Student: The target is dUTP diphosphatase, or possibly one domain of it: MLLKFKRLHEDAVPPIRQHDTDAGFDLTAHTIERDEQRPNILRIRTGIALEIPKGHVGLIFPRSSIYKTGLTLRNSVGVIDSGYRGEVMALFRTDKSSYEKEGDKTVYTVPIKYKTGDRCCQLVVLKLSEITEAQEVQTLGESDRGEGGFGSTGEGKKT

The starting design is a 65-residue minibinder: GSDQYAIIVVWKRGNKRFTVITIYDEDTKKILKQIIIIRQKDDKGKIEYVIQVKTFDKDGNLIKQ

Computed backbone of the complex, before any changes:
Amino acid sequence: MLLKFKRLHEDAVPPIRQHDTDAGFDLTAHTIERDEQRPNILRIRTGIALEIPKGHVGLIFPRSSIYKTGLTLRNSVGVIDSGYRGEVMALFRTDKSSYEKEGDKTVYTVPIKYKTGDRCCQLVVLKLSEITEAQEVQTLGESDRGEGGFGSTGEGKKT
Amino acid sequence: GSDQYAIIVVWKRGNKRFTVITIYDEDTKKILKQIIIIRQKDDKGKIEYVIQVKTFDKDGNLIKQ
Repeated sequence: MLLKFKRLHEDAVPPIRQHDTDAGFDLTAHTIERDEQRPNILRIRTGIALEIPKGHVGLIFPRSSIYKTGLTLRNSVGVIDSGYRGEVMALFRTDKSSYEKEGDKTVYTVPIKYKTGDRCCQLVVLKLSEITEAQEVQTLGESDRGEGGFGSTGEGKKT
Repeated sequence: GSDQYAIIVVWKRGNKRFTVITIYDEDTKKILKQIIIIRQKDDKGKIEYVIQVKTFDKDGNLIKQ
């Protein structure tokens, strides 16, 4: 199955899957924007649009190297619905997300990451389950795990 | 090259908003570039931008712009 994409700019870099075993596609920064009113927010436009197949979802994750940048992907995991045809973007927040006041001035300290041409995030496309509705129930069915969560098997009791 | 960082200072005075972006070399702490943005309204409420860019050499001296 192929991922259909369109370049919105001729110099946009296509989604790239480097290895056959990779779970996702690297996305490349095309346009770097910083809102003057919120300069702790970094918006990266990829210059591409996607056609996510029906019954699938696109998920935007940070790269594993993000810890070196001083940035956090602001919208956690970005969700791209199969009907979305707009430009794929990533929003990052500076790890120093709070600003400092110096009298009437607001002072931000921000790393210079990412720049045009950098791989800034990755796209994973997943098939959705057939679950389409939520139903409230008064009781849940029994299971081997029951209400045991974190560390329950470490307590040594069977259910 | 060396990594960079920016210090961004924002304030208002009257009908103007000032944004000063100063870019530094992370290792040497020397200034590399400064971008000064003044957002202002004229008497009719039209928004205008005045933008000045200063560039600095490796020794931190201003290069004439």

How does it sit?

Tutor: Everything here, from structures to shifts in binding, is computed by a model rather than measured. The binder's first strand runs alongside a target strand, with Q4, A6, I8 and V10 making backbone hydrogen bonds to the target's I112, V110, Y108 and T106. The binder's V9 and W11 lean on target K105, while its D3 and R17 form salt bridges with target K113 and E36.

Student: The first candidate is D3Y, replacing the loop aspartate paired with target K113. How does its affinity compare with the start?

Tutor: It is predicted to outperform it, and becomes the baseline. Y3 lies against target K113, Y114 and K115 and hydrogen-bonds to D118. A ring that covers the lysines' hydrocarbon stems and ends in a hydroxyl probably offers more than an exposed salt bridge.

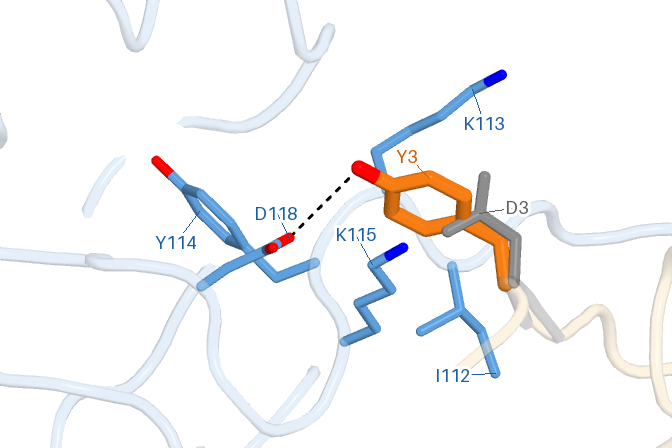
D3Y beside target I112 to K115 and D118, with the old side chain gray, the new one orange and target residues blue. In every panel, a dashed line is a polar contact in that particular model; the text goes by what most predictions agree on, which may be fewer bonds.

Student: A6F/V9Y changes the first strand, where A6 pairs with target V110 and V9 touches target K105 and V107. Is it worth keeping?

Tutor: No, predicted binding declines sharply. The model cannot place this binder reliably, so its contacts are unknown. The rings may crowd the strand pairing, but neither can be blamed alone.

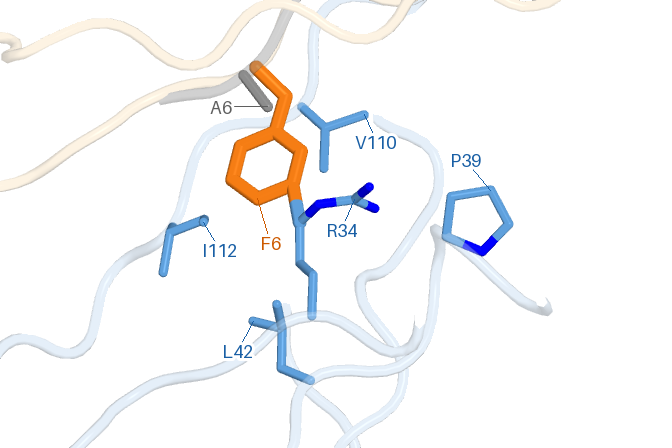
A6F with target R34, P39, L42, V110 and I112.

Student: In Q4M/L62I, Q4 pairs with and rests against target I112, while L62 has no lasting target contact. How does recognition change?

Tutor: Predicted recognition is about the same, so the baseline stays. M4 keeps the backbone bond and touches target I32 as well as I112, while I62 remains uninvolved. The binder's Y3 loses its hydrogen bond to target D118, which may offset any gain.

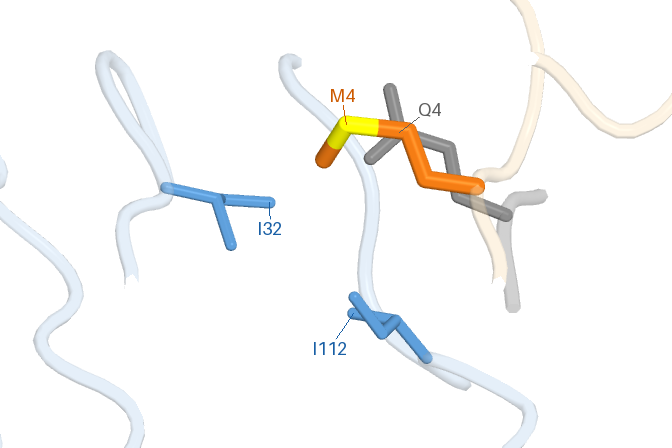
Q4M with target I32 and I112.

Student: I35Y/I37Y is in the third strand, where I35 grazes target E36 and I37 rests against it. How does it compare?

Tutor: It beats the baseline in predicted affinity, and both changes carry forward. Y35 lies against target R34, E36 and P39, while Y37 only brushes target Q37. Tyrosine's reach and polar tip may suit this largely polar loop, though the two changes are not separated.

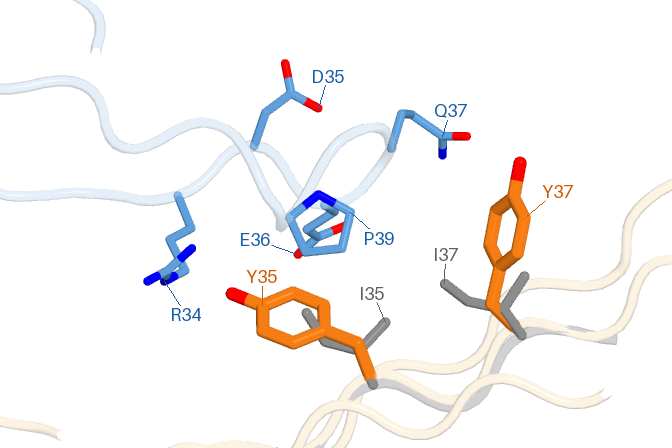
I35Y/I37Y with target R34 to Q37 and P39.

Student: Is G1S/Q4M worth adopting? G1 makes a backbone hydrogen bond to target K115, and Q4 now holds only its backbone pairing with target I112.

Tutor: Yes, predicted binding improves, giving a new baseline. S1 keeps the bond to K115 and adds one to the backbone of target T116. M4 settles against target I32 and I112, a natural setting for a greasy side chain. Since Q4M came earlier in a neutral pair, the gain may depend on S1 or the altered background.

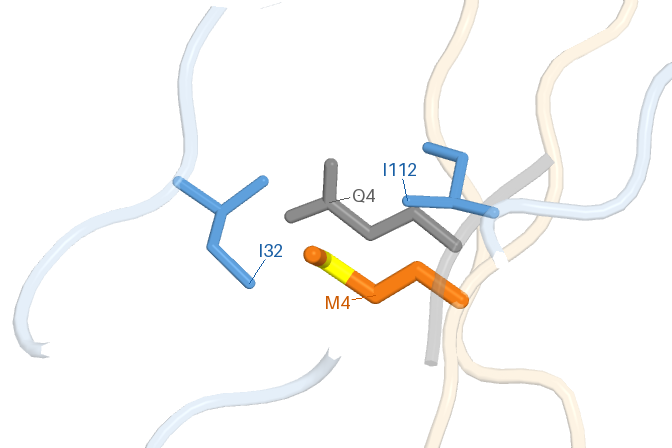
Q4M beside target I32 and I112.

Student: With Y5H/Y49W, Y5 skims target T109 to I112 and Y49 skims target Q37. What happens to recognition?

Tutor: It is predicted to worsen, so the pair is dropped. H5 skims the same residues, and W49 has no stable contact. Such small differences do not explain the decline.

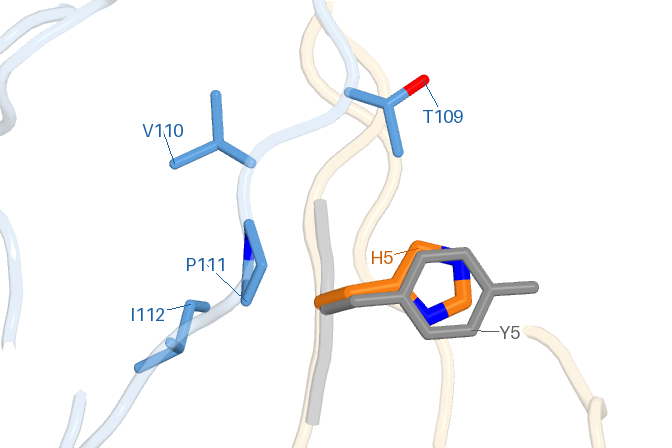
Y5H with target T109, V110, P111 and I112.

Student: Next is A6Y/I23W. A6 pairs with target V110, and I23, in the second strand, lightly touches target I112. How does it measure up?

Tutor: Its predicted affinity falls far short of the baseline. Y6 does hydrogen-bond to target R34 and T94, and W23 spreads over target I32, E33, R34, L42 and I112. But the binder's M4 comes off I112, and Y3 loses its bond to target D118. The bulky rings probably gain contacts by disturbing the existing fit.

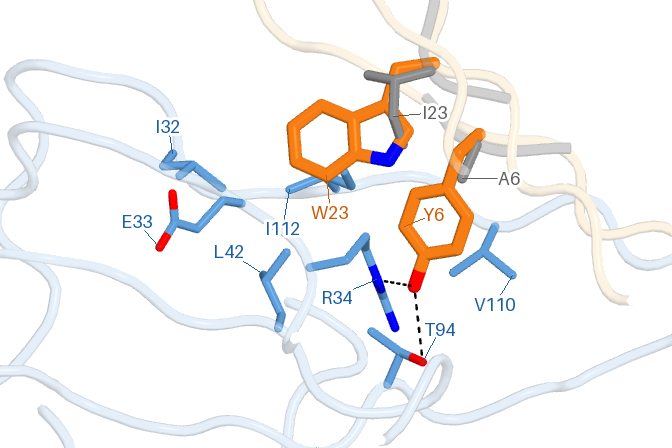
A6Y/I23W with target I32 to R34, L42, T94, V110 and I112.

Student: Would S1Q/V50P be worth keeping? S1 bonds to target K115 and T116, while V50, in a loop, makes no consistent contact.

Tutor: Yes, modelled binding improves, and this becomes the baseline. Q1 keeps only the K115 bond, and P50 just brushes target Q37. Elsewhere, the binder's I51 gains a backbone hydrogen bond to Q37, and its K64 forms a salt bridge with target E36. Proline may stiffen the loop in a useful shape, though its effect is not isolated.

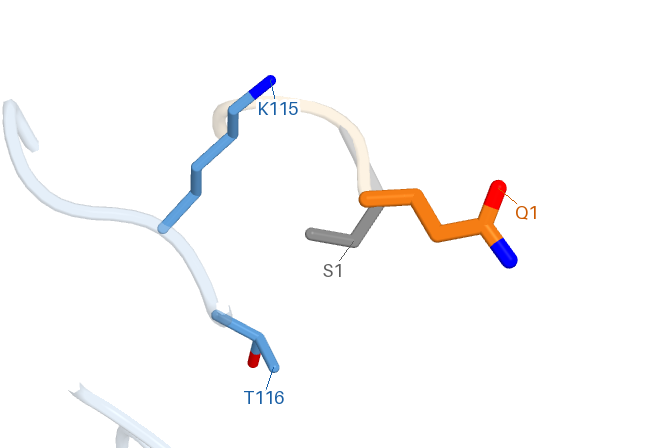
S1Q with target K115 and T116.

Student: What does S2K/Y3E do to recognition? S2 grazes target K115, while Y3 covers target K113 to K115 and bonds to D118.

Tutor: Predicted recognition is far worse, and the baseline stands. K2 and E3 both merely graze K115, and the binder's Q1 and M4 lose their holds on target K115 and I32. Removing the ring seems to loosen this whole end.

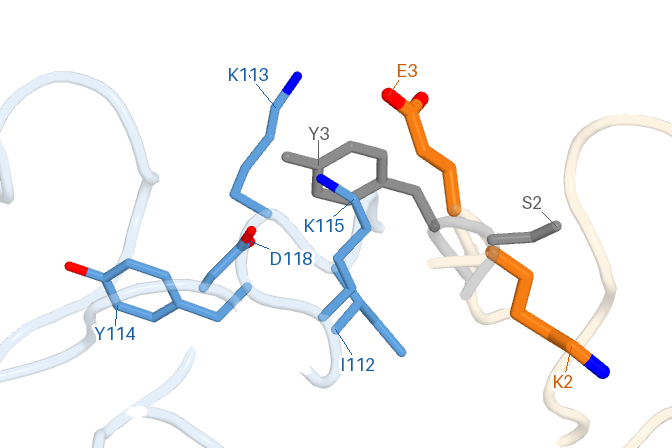
S2K/Y3E with target I112 to K115 and D118.

Student: Y3E/Y35I replaces that same ring, along with Y35, which now lies against target R34 and hydrogen-bonds to its backbone. How does it compare?

Tutor: It falls far below the baseline in predicted affinity. E3 forms a salt bridge with target K113, but I35 has no dependable contact. The charge pair apparently cannot make up for losing both tyrosines.

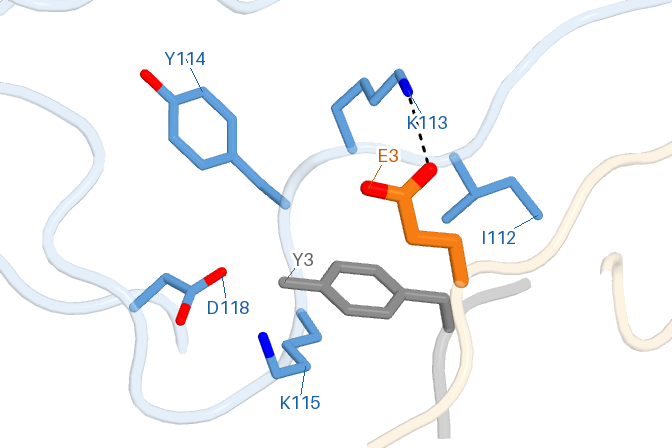
Y3E with target I112 to K115 and D118.

Student: Is M4E/Y5W worth taking? M4 sits against target I32 and I112, and Y5 skims target T109 to I112.

Tutor: No, computed binding declines. W5 rests against target T109 and P111, but E4 retains only the backbone pairing, and the binder's Y35 loses its bond to target R34. A carboxylate is probably a poor neighbor for isoleucines, though W5 may contribute to the decline.

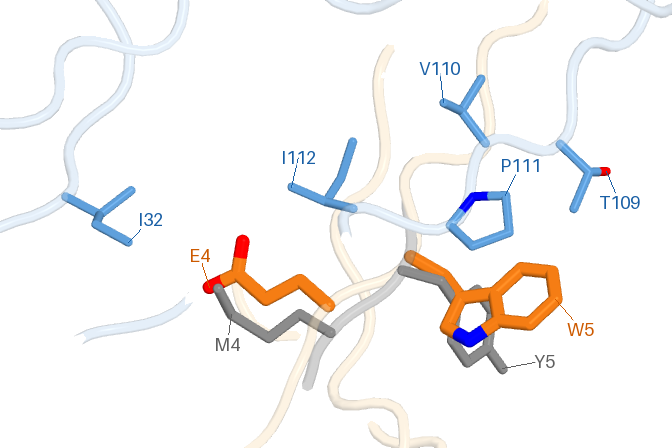
M4E/Y5W with target I32 and T109 to I112.

Student: In W11Q/P50L, W11 leans on target K105 and P50 brushes target Q37. How is recognition affected?

Tutor: It worsens greatly in the prediction, so neither change stays. Q11 still touches K105 and hydrogen-bonds to target D104, while L50 makes no stable contact. The binder's I51 and K64 lose their bonds to target Q37 and E36. That fits a shaping role for proline, but losing tryptophan's broad face could matter too.

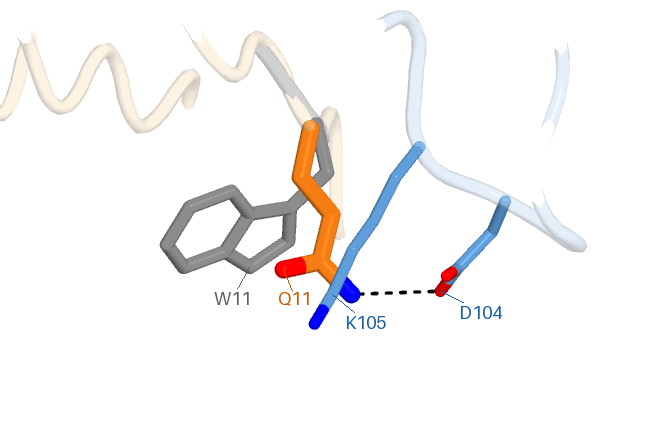
W11Q with target D104 and K105.

Student: How does R13Q/T19V compare? R13 is in slight contact with target D104, and T19 rests against target P39.

Tutor: It is expected to bind less well than the baseline. Q13 has no lasting contact, and V19 still meets P39. The binder's I51 and K64 again lose their bonds. Removing a positive charge near D104 might hurt, but the local contacts do not explain those distant losses.

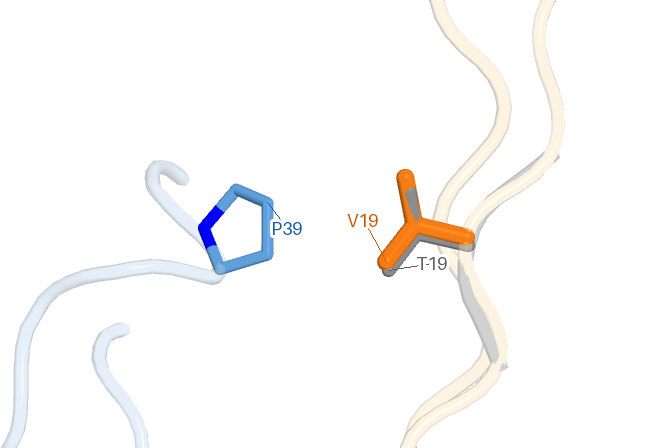
T19V with target P39.

Student: Would S2D/A6Y be worth adopting? S2 grazes target K115, and A6 pairs with target V110.

Tutor: No, predicted binding drops steeply. D2 still only grazes K115. Y6 keeps the pairing and presses against target R34, L42 and I112, while the binder's M4 again loses its side-chain contact with I112. That repetition suggests the ring competes for space there.

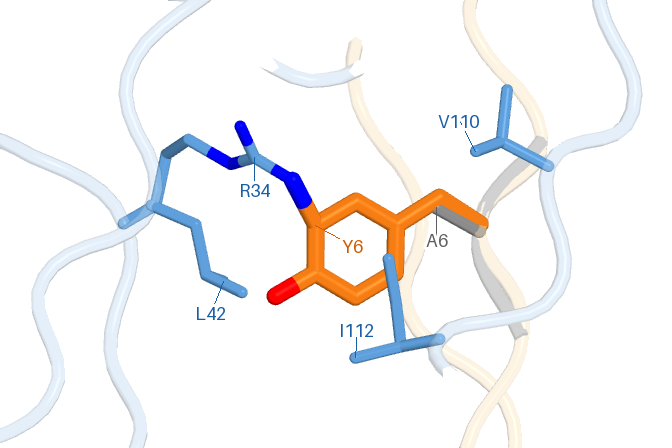
A6Y with target R34, L42, V110 and I112.

Student: Y3W/I7R replaces the tyrosine spanning target K113 to K115 and D118, plus I7, which skims target V107 to T109. How does recognition respond?

Tutor: Modelled recognition is much worse, and the baseline holds. R7 touches target V107 and forms a salt bridge with E102. W3 meets K113 and K115 but loses Y114 and D118, and the binder's Q1 loses its bond to K115. Tyrosine's shape and hydroxyl may matter beyond being aromatic, though R7 could share the blame.

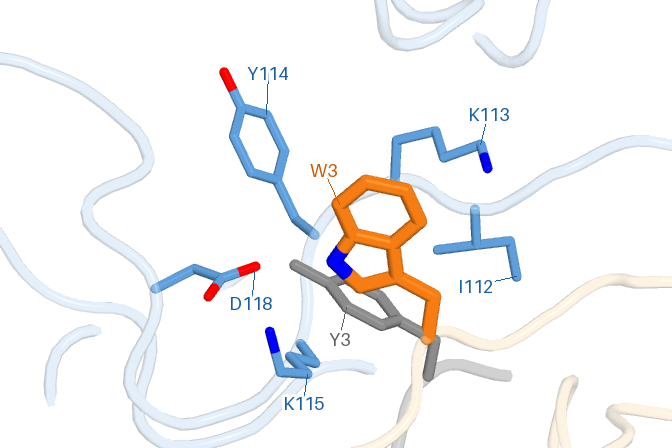
Y3W with target I112 to K115 and D118.

Student: Y3R/A6Y changes that same tyrosine and the alanine paired with target V110. How does its affinity compare?

Tutor: It is predicted to trail the baseline by a wide margin. R3 only skims target I112, K113 and K115, perhaps repelled by the lysines. Y6 meets target R34, L42 and I112, and once more the binder's M4 comes off I112. Either change could be costly.

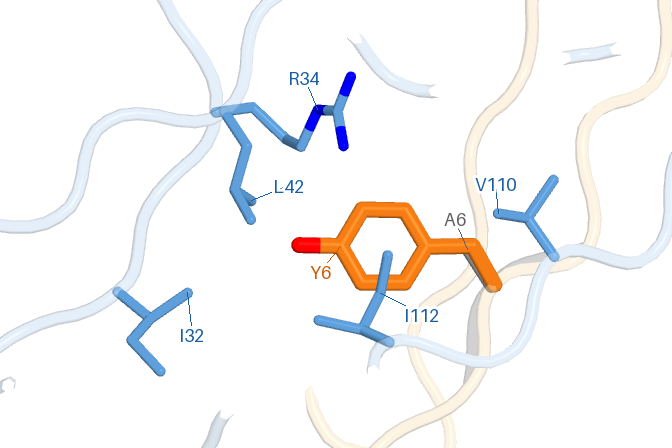
A6Y with target I32, R34, L42, V110 and I112.

Student: Is Y3D/V53R worth keeping? Y3 covers the target's K113 to K115 stretch, and V53, in the fourth strand, grazes target E36 and Q37.

Tutor: No, computed binding declines heavily. D3 forms salt bridges with K113 and K115, and R53 touches E36 and bonds to the backbone of target R34. Meanwhile, the binder's Y35 and I51 lose their hydrogen bonds to target R34 and Q37. The new charges seem a poor trade for the ring and those bonds.

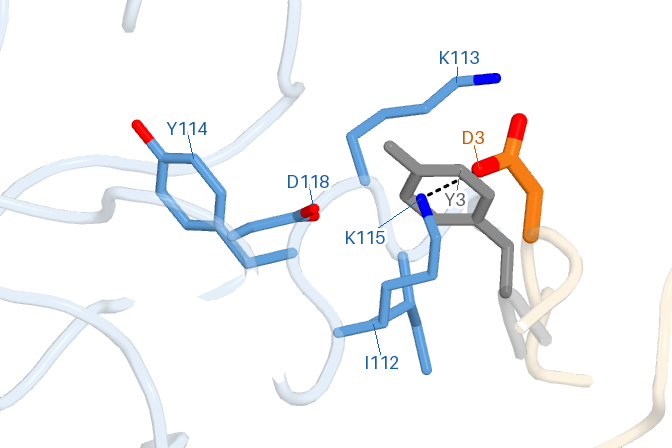
Y3D with target I112 to K115 and D118.

Student: Y3E/Y37I replaces Y3 at that same patch, and Y37, which now bonds to the backbone of target D35 and lies against target Q37 and P39. What happens to recognition?

Tutor: It is predicted to worsen severely, leaving the baseline in place. E3 keeps only target K113, through contact and a salt bridge, and I37 keeps only P39. Both probably cover too little surface, and isoleucine has no hydroxyl to offer.

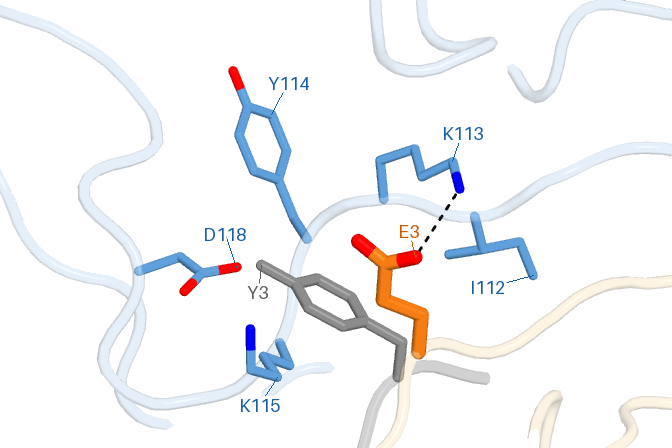
Y3E beside target I112 to K115 and D118.

Student: Which design is best overall?

Tutor: The one carrying G1Q/D3Y/Q4M/I35Y/I37Y/V50P, predicted to bind far better than the start, with a confidently modelled interface: QSYMYAIIVVWKRGNKRFTVITIYDEDTKKILKQYIYIRQKDDKGKIEYPIQVKTFDKDGNLIKQ

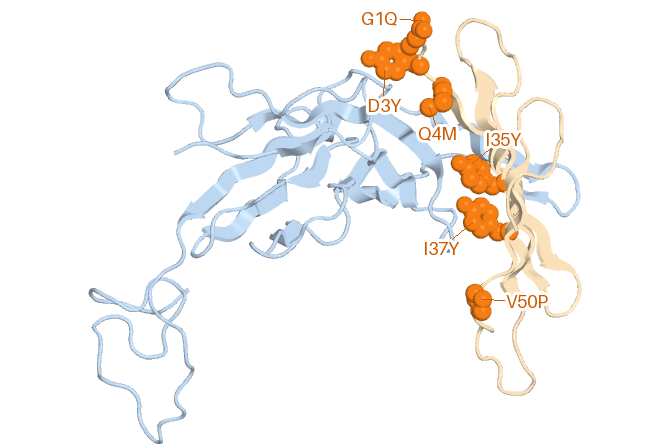
The final complex, with the target pale blue, the binder pale orange and side chains that differ from the start as orange spheres.

Student: What does this target want from a binder?

Tutor: The predictions favor a strand paired through binder positions 4, 6, 8 and 10 with the target's stretch from T106 to I112. They favor tyrosine at 3, covering target K113 to K115 and bonding to D118, a hydrophobic side chain at 4 against target I32 and I112, and a small one at 6. The binder's V9 and W11 cover target K105 at the other end.

At the target's R34 to P39 stretch, they favor tyrosines at binder positions 35 and 37, which combine surface contact with hydrogen bonds to its backbone. Proline at 50 may help position the binder's I51 and K64 for target Q37 and E36.

They disfavor charged residues or tryptophan at 3, glutamate at 4, aromatic rings at 6, and isoleucine at 35 or 37. Apart from D3Y, all changes come in pairs, so these preferences are largely inferred. Extra contacts and salt bridges repeatedly fail to improve predicted binding when the existing fit is disturbed.